# A nanobody meets an SRCR domain-containing protein

A glutamine sits between an aspartate and a cysteine in one loop of an SRCR domain-containing protein from Pseudidiomarina salinarum. Our starting nanobody reaches it with all three of its binding loops, or CDRs.

Target: MNGRGYQLSLRPWRWTQLPATVWGVDSDTAVWVQLDDLDQCGWRTEAPILMTPWCAVFRVSNGGAQRRWLWFWRAWMSESDYRRLSRLLCLWREHR

Starting nanobody: EVQLVESGGGLVQAGGSLRLSCVASGIIDYDYAMAWYRQPPGNERDWVATIYRGSTFYADSVKGRFTVSRDNAKNTLYLQMNSLEPEDTATYYCWDNYNKIWGQGTLVTVSS

Predicted starting complex, target first:
């Protein structure tokens, strides 16, 4: 019971051969953790946050000075997960 | 070297509760996730719950029944398990992502 954390699932189309992934995100800190992986370090959301009708793309960083891009395709997410992602990204973009 | 020691497992009737503890015997970094996994007899280890900084995350099969928490002063990770079902029978393992270590496990058996 904790309203701050959300779980989002990405389920790539089967023909891509890409594995499904599950992500936890803390809405207050904008930190992501990949829950389906043993390497569960925190990834803090950074600018820029790019949103299109087909996907959301944004930078993340961890405490070890590593940076990467997260690429969340709308077609790989449930409607509810995508709406959650969109609301969070819009919130963070407005308050950053 | 950091070691993780789980405790609190045992035999319990369906519908019962148990609280598991995982005590770290060294320095752990709270910027990294800690997690509970379980291994049912004859099966692979499955993720159960994760705690990172104040956010908790749960596998669908345990959501609403299990609660993970952390006591930083005691270097202890907890898993409160309520409404236990026979399919929860497994050896439960603590995972520390910073040190990349597992505990030795504690067995939970839920009888019907």
């Amino acid at each position: 019971m904790n309203g701050r954390g959300y779980q989002l699932s990405l389920r790539p189309w089967r023909w891509t051969q890409l594995p499904a992934t599950v992500w936890g995100v803390d809405s207050d800190t904008a930190v992501w953790v990949q829950l389906d992986d043993l390497d569960q370090c925190g990834w803090r959301t950074e600018a820029p946050i790019l949103m299109t009708p087909w996907c959301a793309v944004f930078r993340v960083s961890n405490g070890g000075a590593q940076r990467r891009w997260l690429w969340f395709w709308r077609a790989w997410m449930s409607e509810s997960d995508y709406r959650r992602l969109s609301r969070l990204l819009c919130l963070w973009r407005e308050h950053r | 070297e950091v070691q993780l020691v789980e405790s609190g497992g045992g035999l319990v009737q369906a519908g019962g509760s148990l609280r598991l503890s995982c005590v770290a015997s060294g320095i752990i970094d709270y910027d990294y996730a800690m997690a509970w996994y379980r291994q049912p007899p004859g099966n692979e280890r499955d993720w159960v719950a994760t705690i990172y900084r104040g956010s908790t995350f749960y596998a669908d099969s345990v959501k609403g029944r299990f609660t993970v928490s952390r006591d930083n002063a005691k270097n202890t990770l907890y898993l409160q398990m309520n409404s236990l079902e026979p399919e929860d029978t497994a050896t439960y393992y603590c995972w520390d992502n910073y040190n990349k270590i597992w505990g030795q496990g504690t067995l939970v058996t839920v009888s019907s």

All structures and outcomes here come from computation, with no experiment behind them. Each variant is built on the running best and compared with it. Numbering is sequential along each chain rather than following an antibody scheme.

## The strands and the glutamine loop

The first variant combines Asp29→Ser in CDR1 with Phe57→Lys in CDR2. Asp29 has no lasting target contact, while Phe57 lies against the target's Gly5, Gly24, Val25 and Leu35. The pair underperforms badly in silico, and no reliable pose emerges. Losing a ring from this largely nonpolar surface is a plausible cause, though the two changes cannot be separated here.

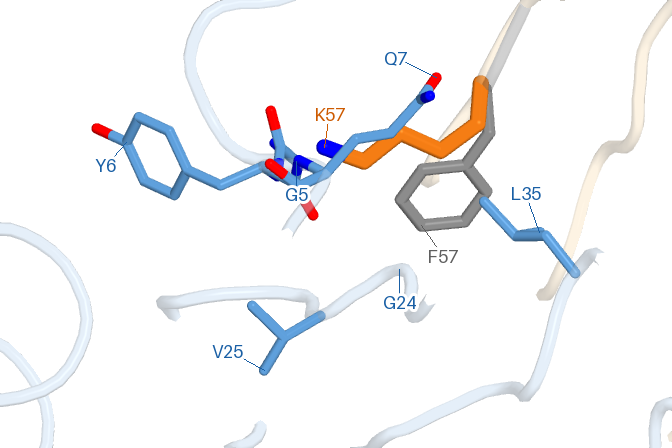
Phe57→Lys laid onto the earlier pose near Gly5, Gly24, Val25 and Leu35, with the old side chain gray, the new one orange and target residues blue. Only one of the repeated predictions is pictured each time, with dashes for its possible hydrogen bonds; the text goes by what most predictions agree on, which may be fewer bonds.

Asn97→Phe alters a CDR3 residue that touches the target's Asp39 and Gln40 and hydrogen-bonds to the Gln40 backbone. The change is predicted to be deleterious. The pose becomes uncertain, perhaps because a bulky nonpolar ring suits this polar loop poorly.

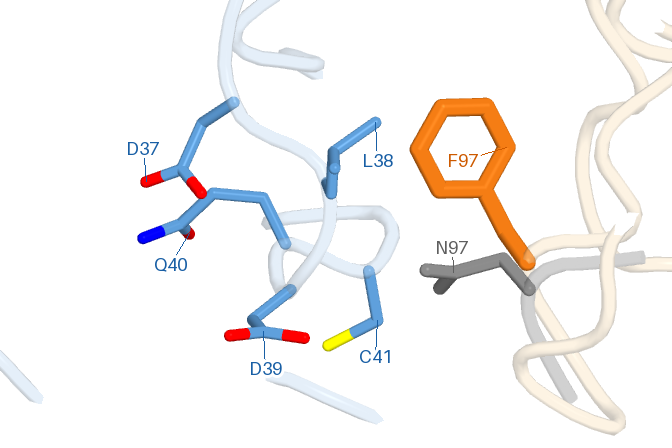
Asn97→Phe beside the target's Asp39 and Gln40.

In CDR1, Tyr32→Leu replaces a ring that only grazes the target's Cys41. The predicted effect is neutral, and the starting design stays. Leucine makes no consistent contact, but there was apparently little to lose.

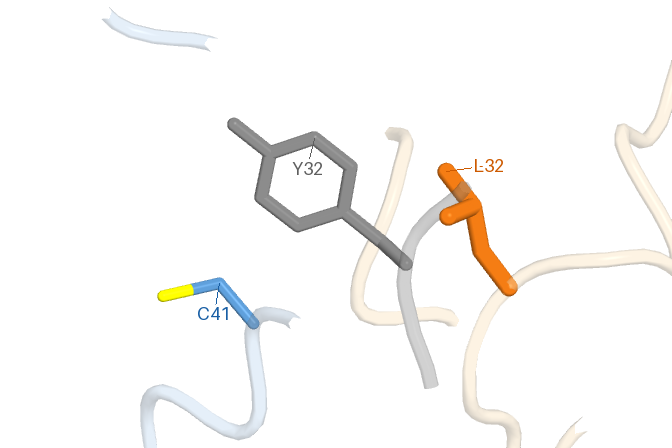
Tyr32→Leu near the target's Cys41.

Asn97→Ser again replaces the asparagine that meets the target's Asp39 and Gln40. This variant outperforms the start in silico and becomes the running best. Serine still rests on Gln40 but gives up the hydrogen bond and the Asp39 contact. Those losses do not explain the gain, though a smaller side chain may fit more easily.

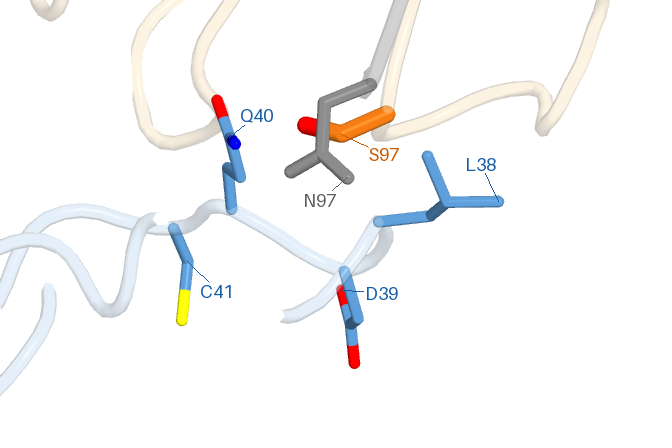
Asn97→Ser beside the target's Asp39 and Gln40.

Ser97→Lys puts a long, positive side chain where serine touches the target's Gln40. The prediction is strongly deleterious, and the model cannot place the nanobody with confidence. Any attraction to nearby Asp39 seems insufficient to pay for the extra length.

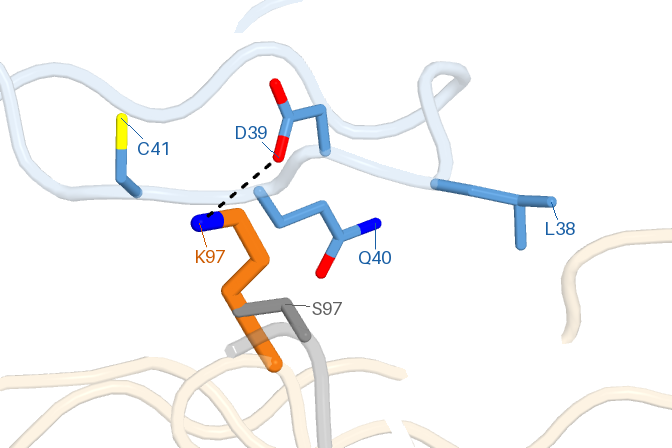
Ser97→Lys beside the target's Asp39 and Gln40.

## The face over Leu35 and its neighbors

Thr50→Lys changes a CDR2 residue that both leans on the target's Leu35 and hydrogen-bonds to Gln40. It underperforms in silico, with no dependable pose. Compact threonine offers a methyl and a hydroxyl for those two jobs, and lysine is probably too long to do either.

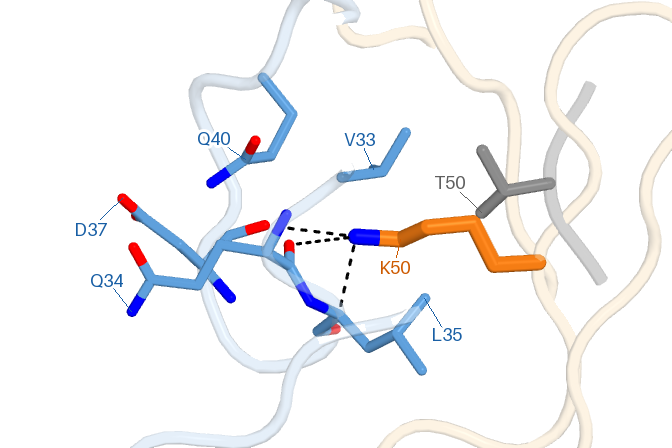
Thr50→Lys among the target's Val33, Leu35 and Gln40.

Ala35→Met in CDR1 comes together with Phe57→Gln. The alanine just brushes the target's Gln40, and the phenylalanine covers Gly5, Gly24, Val25 and Leu35. Together they are predicted to be highly deleterious, leaving the pose unresolved. Methionine may crowd the interface, glutamine may be a poor substitute for the ring, or both.

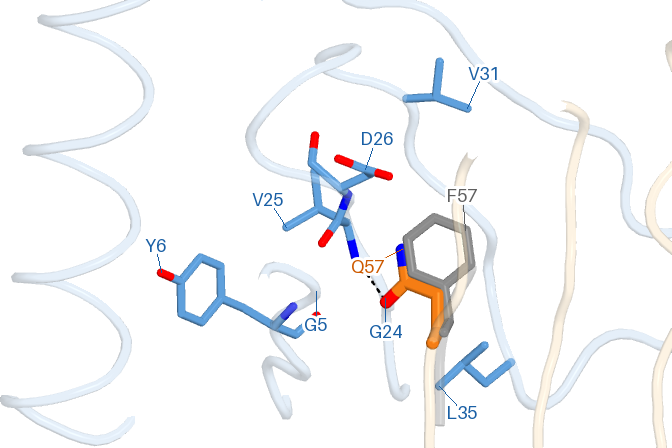
Phe57→Gln near the target's Gly5, Gly24, Val25 and Leu35.

Another pair joins Ala59→Gln in CDR2 with Ser97→Tyr. Ala59 skims the target's Gln7, and Ser97 sits against Gln40. In silico the variant underperforms, again without a trustworthy pose. The result echoes phenylalanine at 97, but Gln59 may share the responsibility.

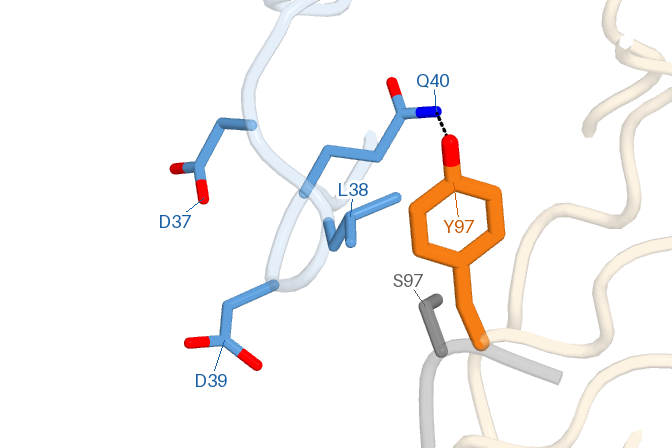
Ser97→Tyr beside the target's Leu38, Asp39 and Gln40.

Ser55→Asn enlarges a CDR2 residue lying against the target's Asp26. This is predicted to be deleterious. Asparagine touches the same aspartate, so the contacts offer no clear explanation.

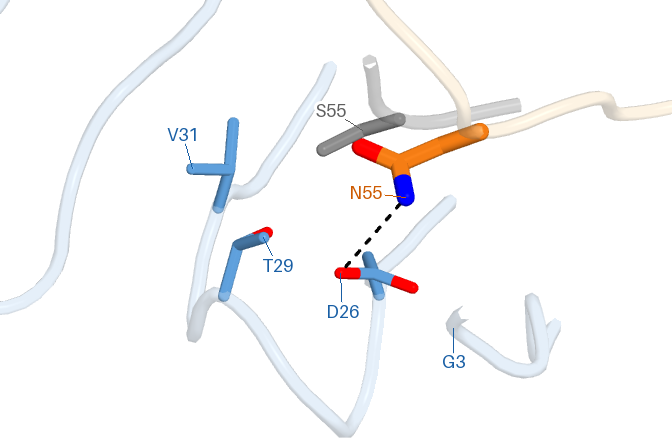
Ser55→Asn near the target's Asp26, Thr29 and Val31.

Tyr32→Leu returns, now with Thr56→Ser in CDR2. In the running best, Tyr32 rests against the target's Cys41, while Thr56 hardly reaches Gly5. The combination underperforms in silico. Neither replacement keeps a stable contact. Tyr32 may matter more now that it sits more firmly on Cys41, but the threonine change could also be responsible.

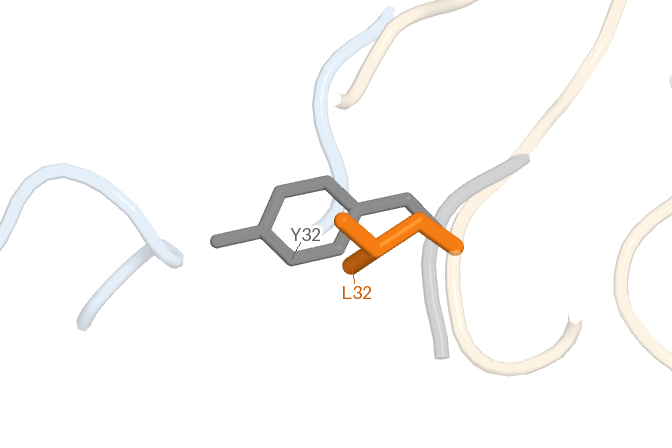
Tyr32→Leu with the old binder laid onto the new pose and no target residue close enough to draw.

Ser97→Arg tries another positive side chain in place of the serine on the target's Gln40. Its predicted effect is deleterious. Arginine does form a salt bridge with Asp39 and touches Gln40 and Cys41, but the nanobody's Tyr52 loses contact with Gly42. Making room for a large residue here may cost more than a salt bridge returns.

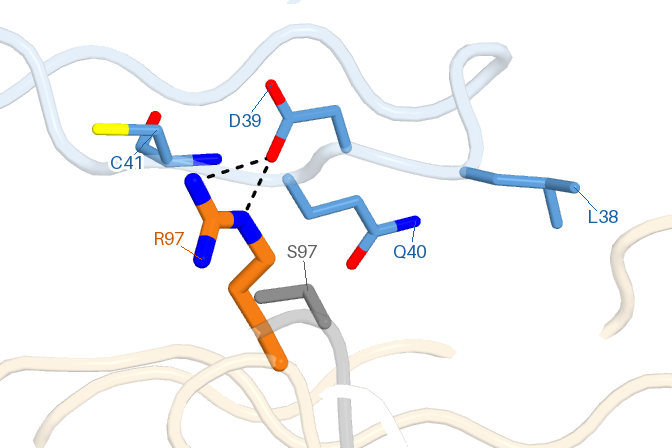
Ser97→Arg beside the target's Asp39, Gln40 and Cys41.

Phe57→Met, made alone, swaps the ring over the target's Gly5, Gly24, Val25 and Leu35 for a flexible nonpolar chain. It underperforms by a wide margin in silico and yields no convincing pose. Hydrophobicity alone seems inadequate. Glycines leave the backbone exposed, and a flat ring probably covers that surface better than methionine, lysine or glutamine can.

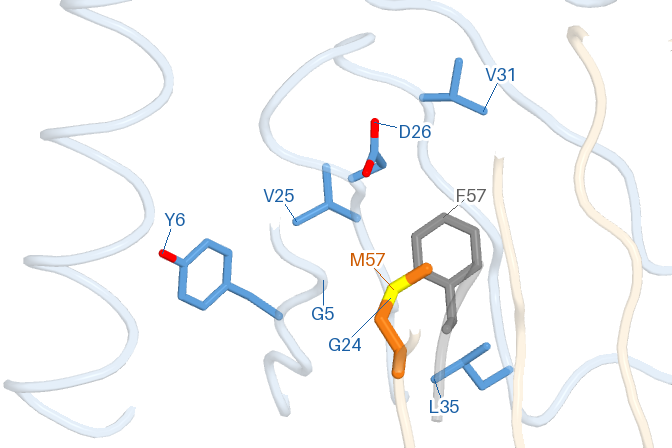
Phe57→Met near the target's Gly5, Gly24, Val25 and Leu35.

## The rim near Arg4 and the valine patch

Asp29→Ser reappears alongside Gly54→Asp in CDR2. Neither original residue holds a regular contact with the target. The pair is predicted to be beneficial, and both changes carry forward. Ser29 remains uninvolved, while Asp54 lightly touches the target's Arg4, hinting at a favorable charge match. Elsewhere, the nanobody's Asp31 gains a backbone-to-backbone hydrogen bond with Gly42, and Ser97 bonds to the Leu38 backbone. Neither change can be credited alone.

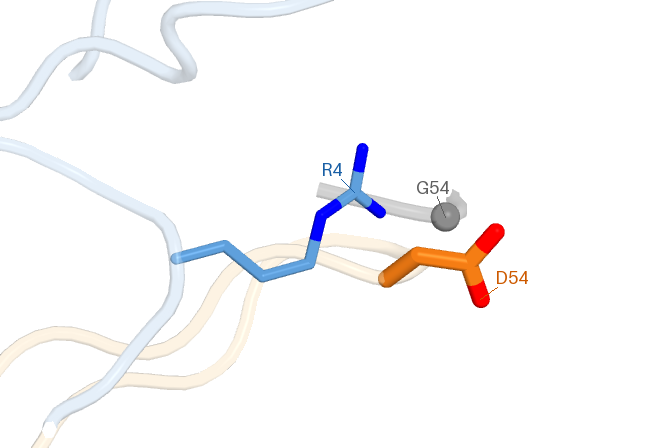
Gly54→Asp near the target's Arg4.

Ala33→Ile enlarges a CDR1 residue that touches the target's Gln40 and shares a backbone hydrogen bond with it. The variant outperforms the running best by a large margin in silico and takes its place. The pose shifts, and isoleucine now nestles against the target's Val33 and Cys41 instead, likely filling nonpolar space that alanine could not reach.

The effects spread across the nanobody. Framework Tyr37 gains hydrogen bonds to the target's backbone at Asp37 and Leu38, and Tyr52 moves from Val33 to Asp26. Asp31 loses its bond to Gly42, and Tyr32 leaves Cys41. The predicted gain may owe as much to this reseating as to isoleucine's own contacts.

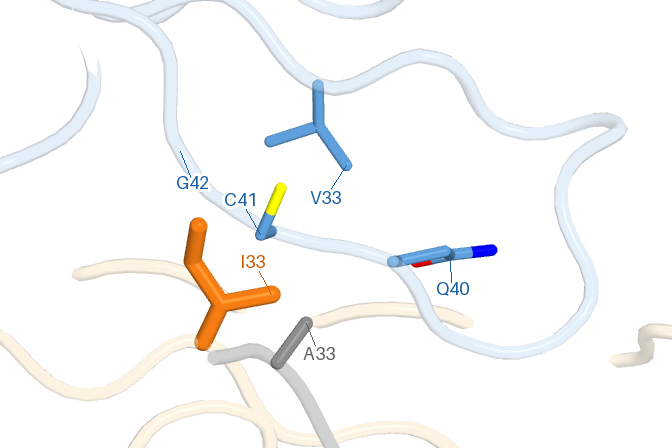
Ala33→Ile among the target's Val33, Gln40, Cys41 and Gly42.

## The Asp26 and Thr29 edge

Tyr52→Trp replaces a CDR2 ring that lies against the target's Asp26, Thr29 and Val31 and hydrogen-bonds to Thr29. It is predicted to be sharply deleterious. Tryptophan keeps Asp26 and Val31 but loses Thr29. The nanobody's Ser55 also lets go of Asp26, and Tyr37 loses its bond to Leu38, although Lys100 gains a salt bridge with Asp39. The larger ring appears to unsettle its neighbors while lacking tyrosine's well-placed hydroxyl.

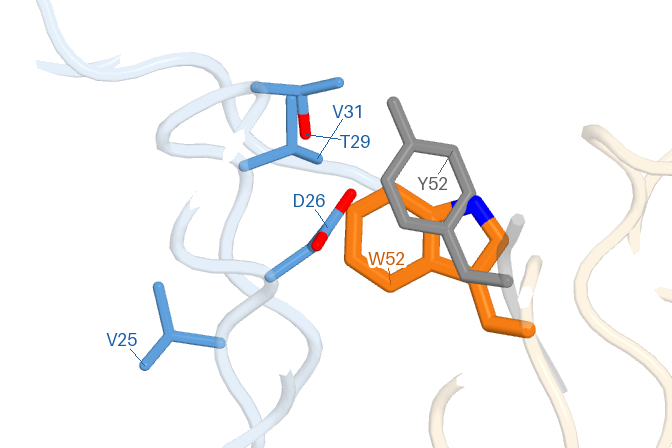
Tyr52→Trp near the target's Asp26, Thr29 and Val31.

Tyr52→Lys removes the ring from those same three target residues, along with the hydroxyl offered to Thr29. This variant underperforms severely in silico. Lysine retains only Val31 and makes no salt bridge with Asp26, while the nanobody's Ser97 loses a hydrogen bond to the Gln40 backbone. Both substitutions suggest that this spot favors tyrosine's particular shape and hydrogen bonding.

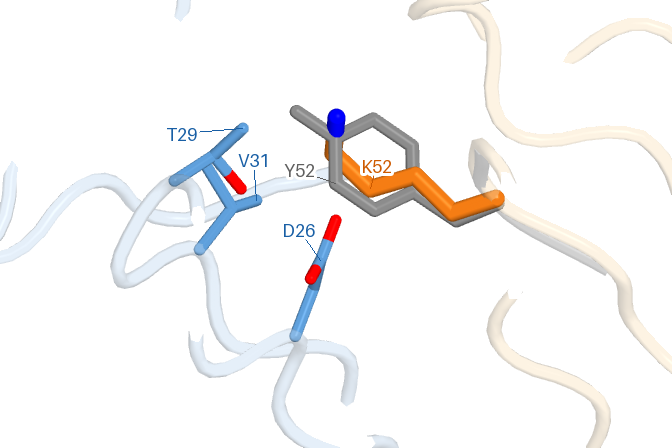
Tyr52→Lys near the target's Asp26, Thr29 and Val31.

## What this target wants

The best design overall carries Asp29→Ser, Ala33→Ile, Gly54→Asp and Asn97→Ser. It far outperforms the start in silico, and its interface is modelled with confidence.

Final nanobody: EVQLVESGGGLVQAGGSLRLSCVASGIISYDYIMAWYRQPPGNERDWVATIYRDSTFYADSVKGRFTVSRDNAKNTLYLQMNSLEPEDTATYYCWDSYNKIWGQGTLVTVSS

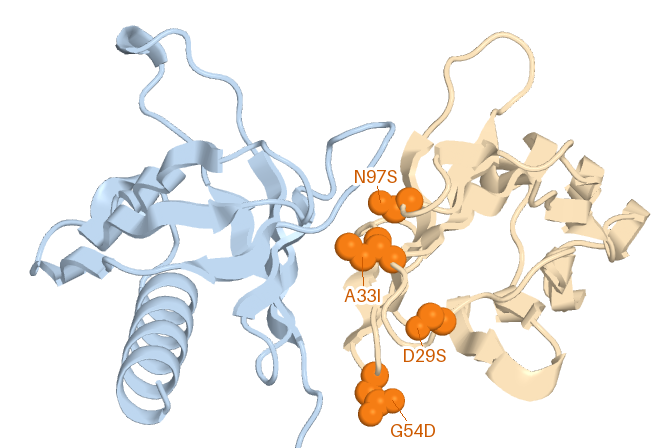
The whole final complex, with the target pale blue, the binder pale orange and side chains that differ from the start as orange spheres.

The predictions favor three well-fitted side chains on the nanobody: a flat phenylalanine at 57 over the target's glycine-bearing strands and Leu35, a branched, nonpolar isoleucine at 33 against Val33 and Cys41, and a tyrosine at 52 bonding to Thr29.

Around these, they favor small hydroxyl-bearing residues. The nanobody's Thr50 hydrogen-bonds to the target's Gln40, Ser97 to that glutamine's backbone, and Ser55 to Asp26 and the Gly5 backbone. Its Tyr37, Trp47, Tyr58 and Trp95 also support the modelled interface, though none is varied. Ser29 and Asp54 are supported only as a pair, and Asp54 ends up against the target's Gly3.

The predictions argue against flexible replacements for the rings at 52 and 57, tryptophan at 52, and the larger residues tried at 50, 55 and 97. Positive charge added near the target's aspartates brings no predicted benefit in these variants, even when a salt bridge forms.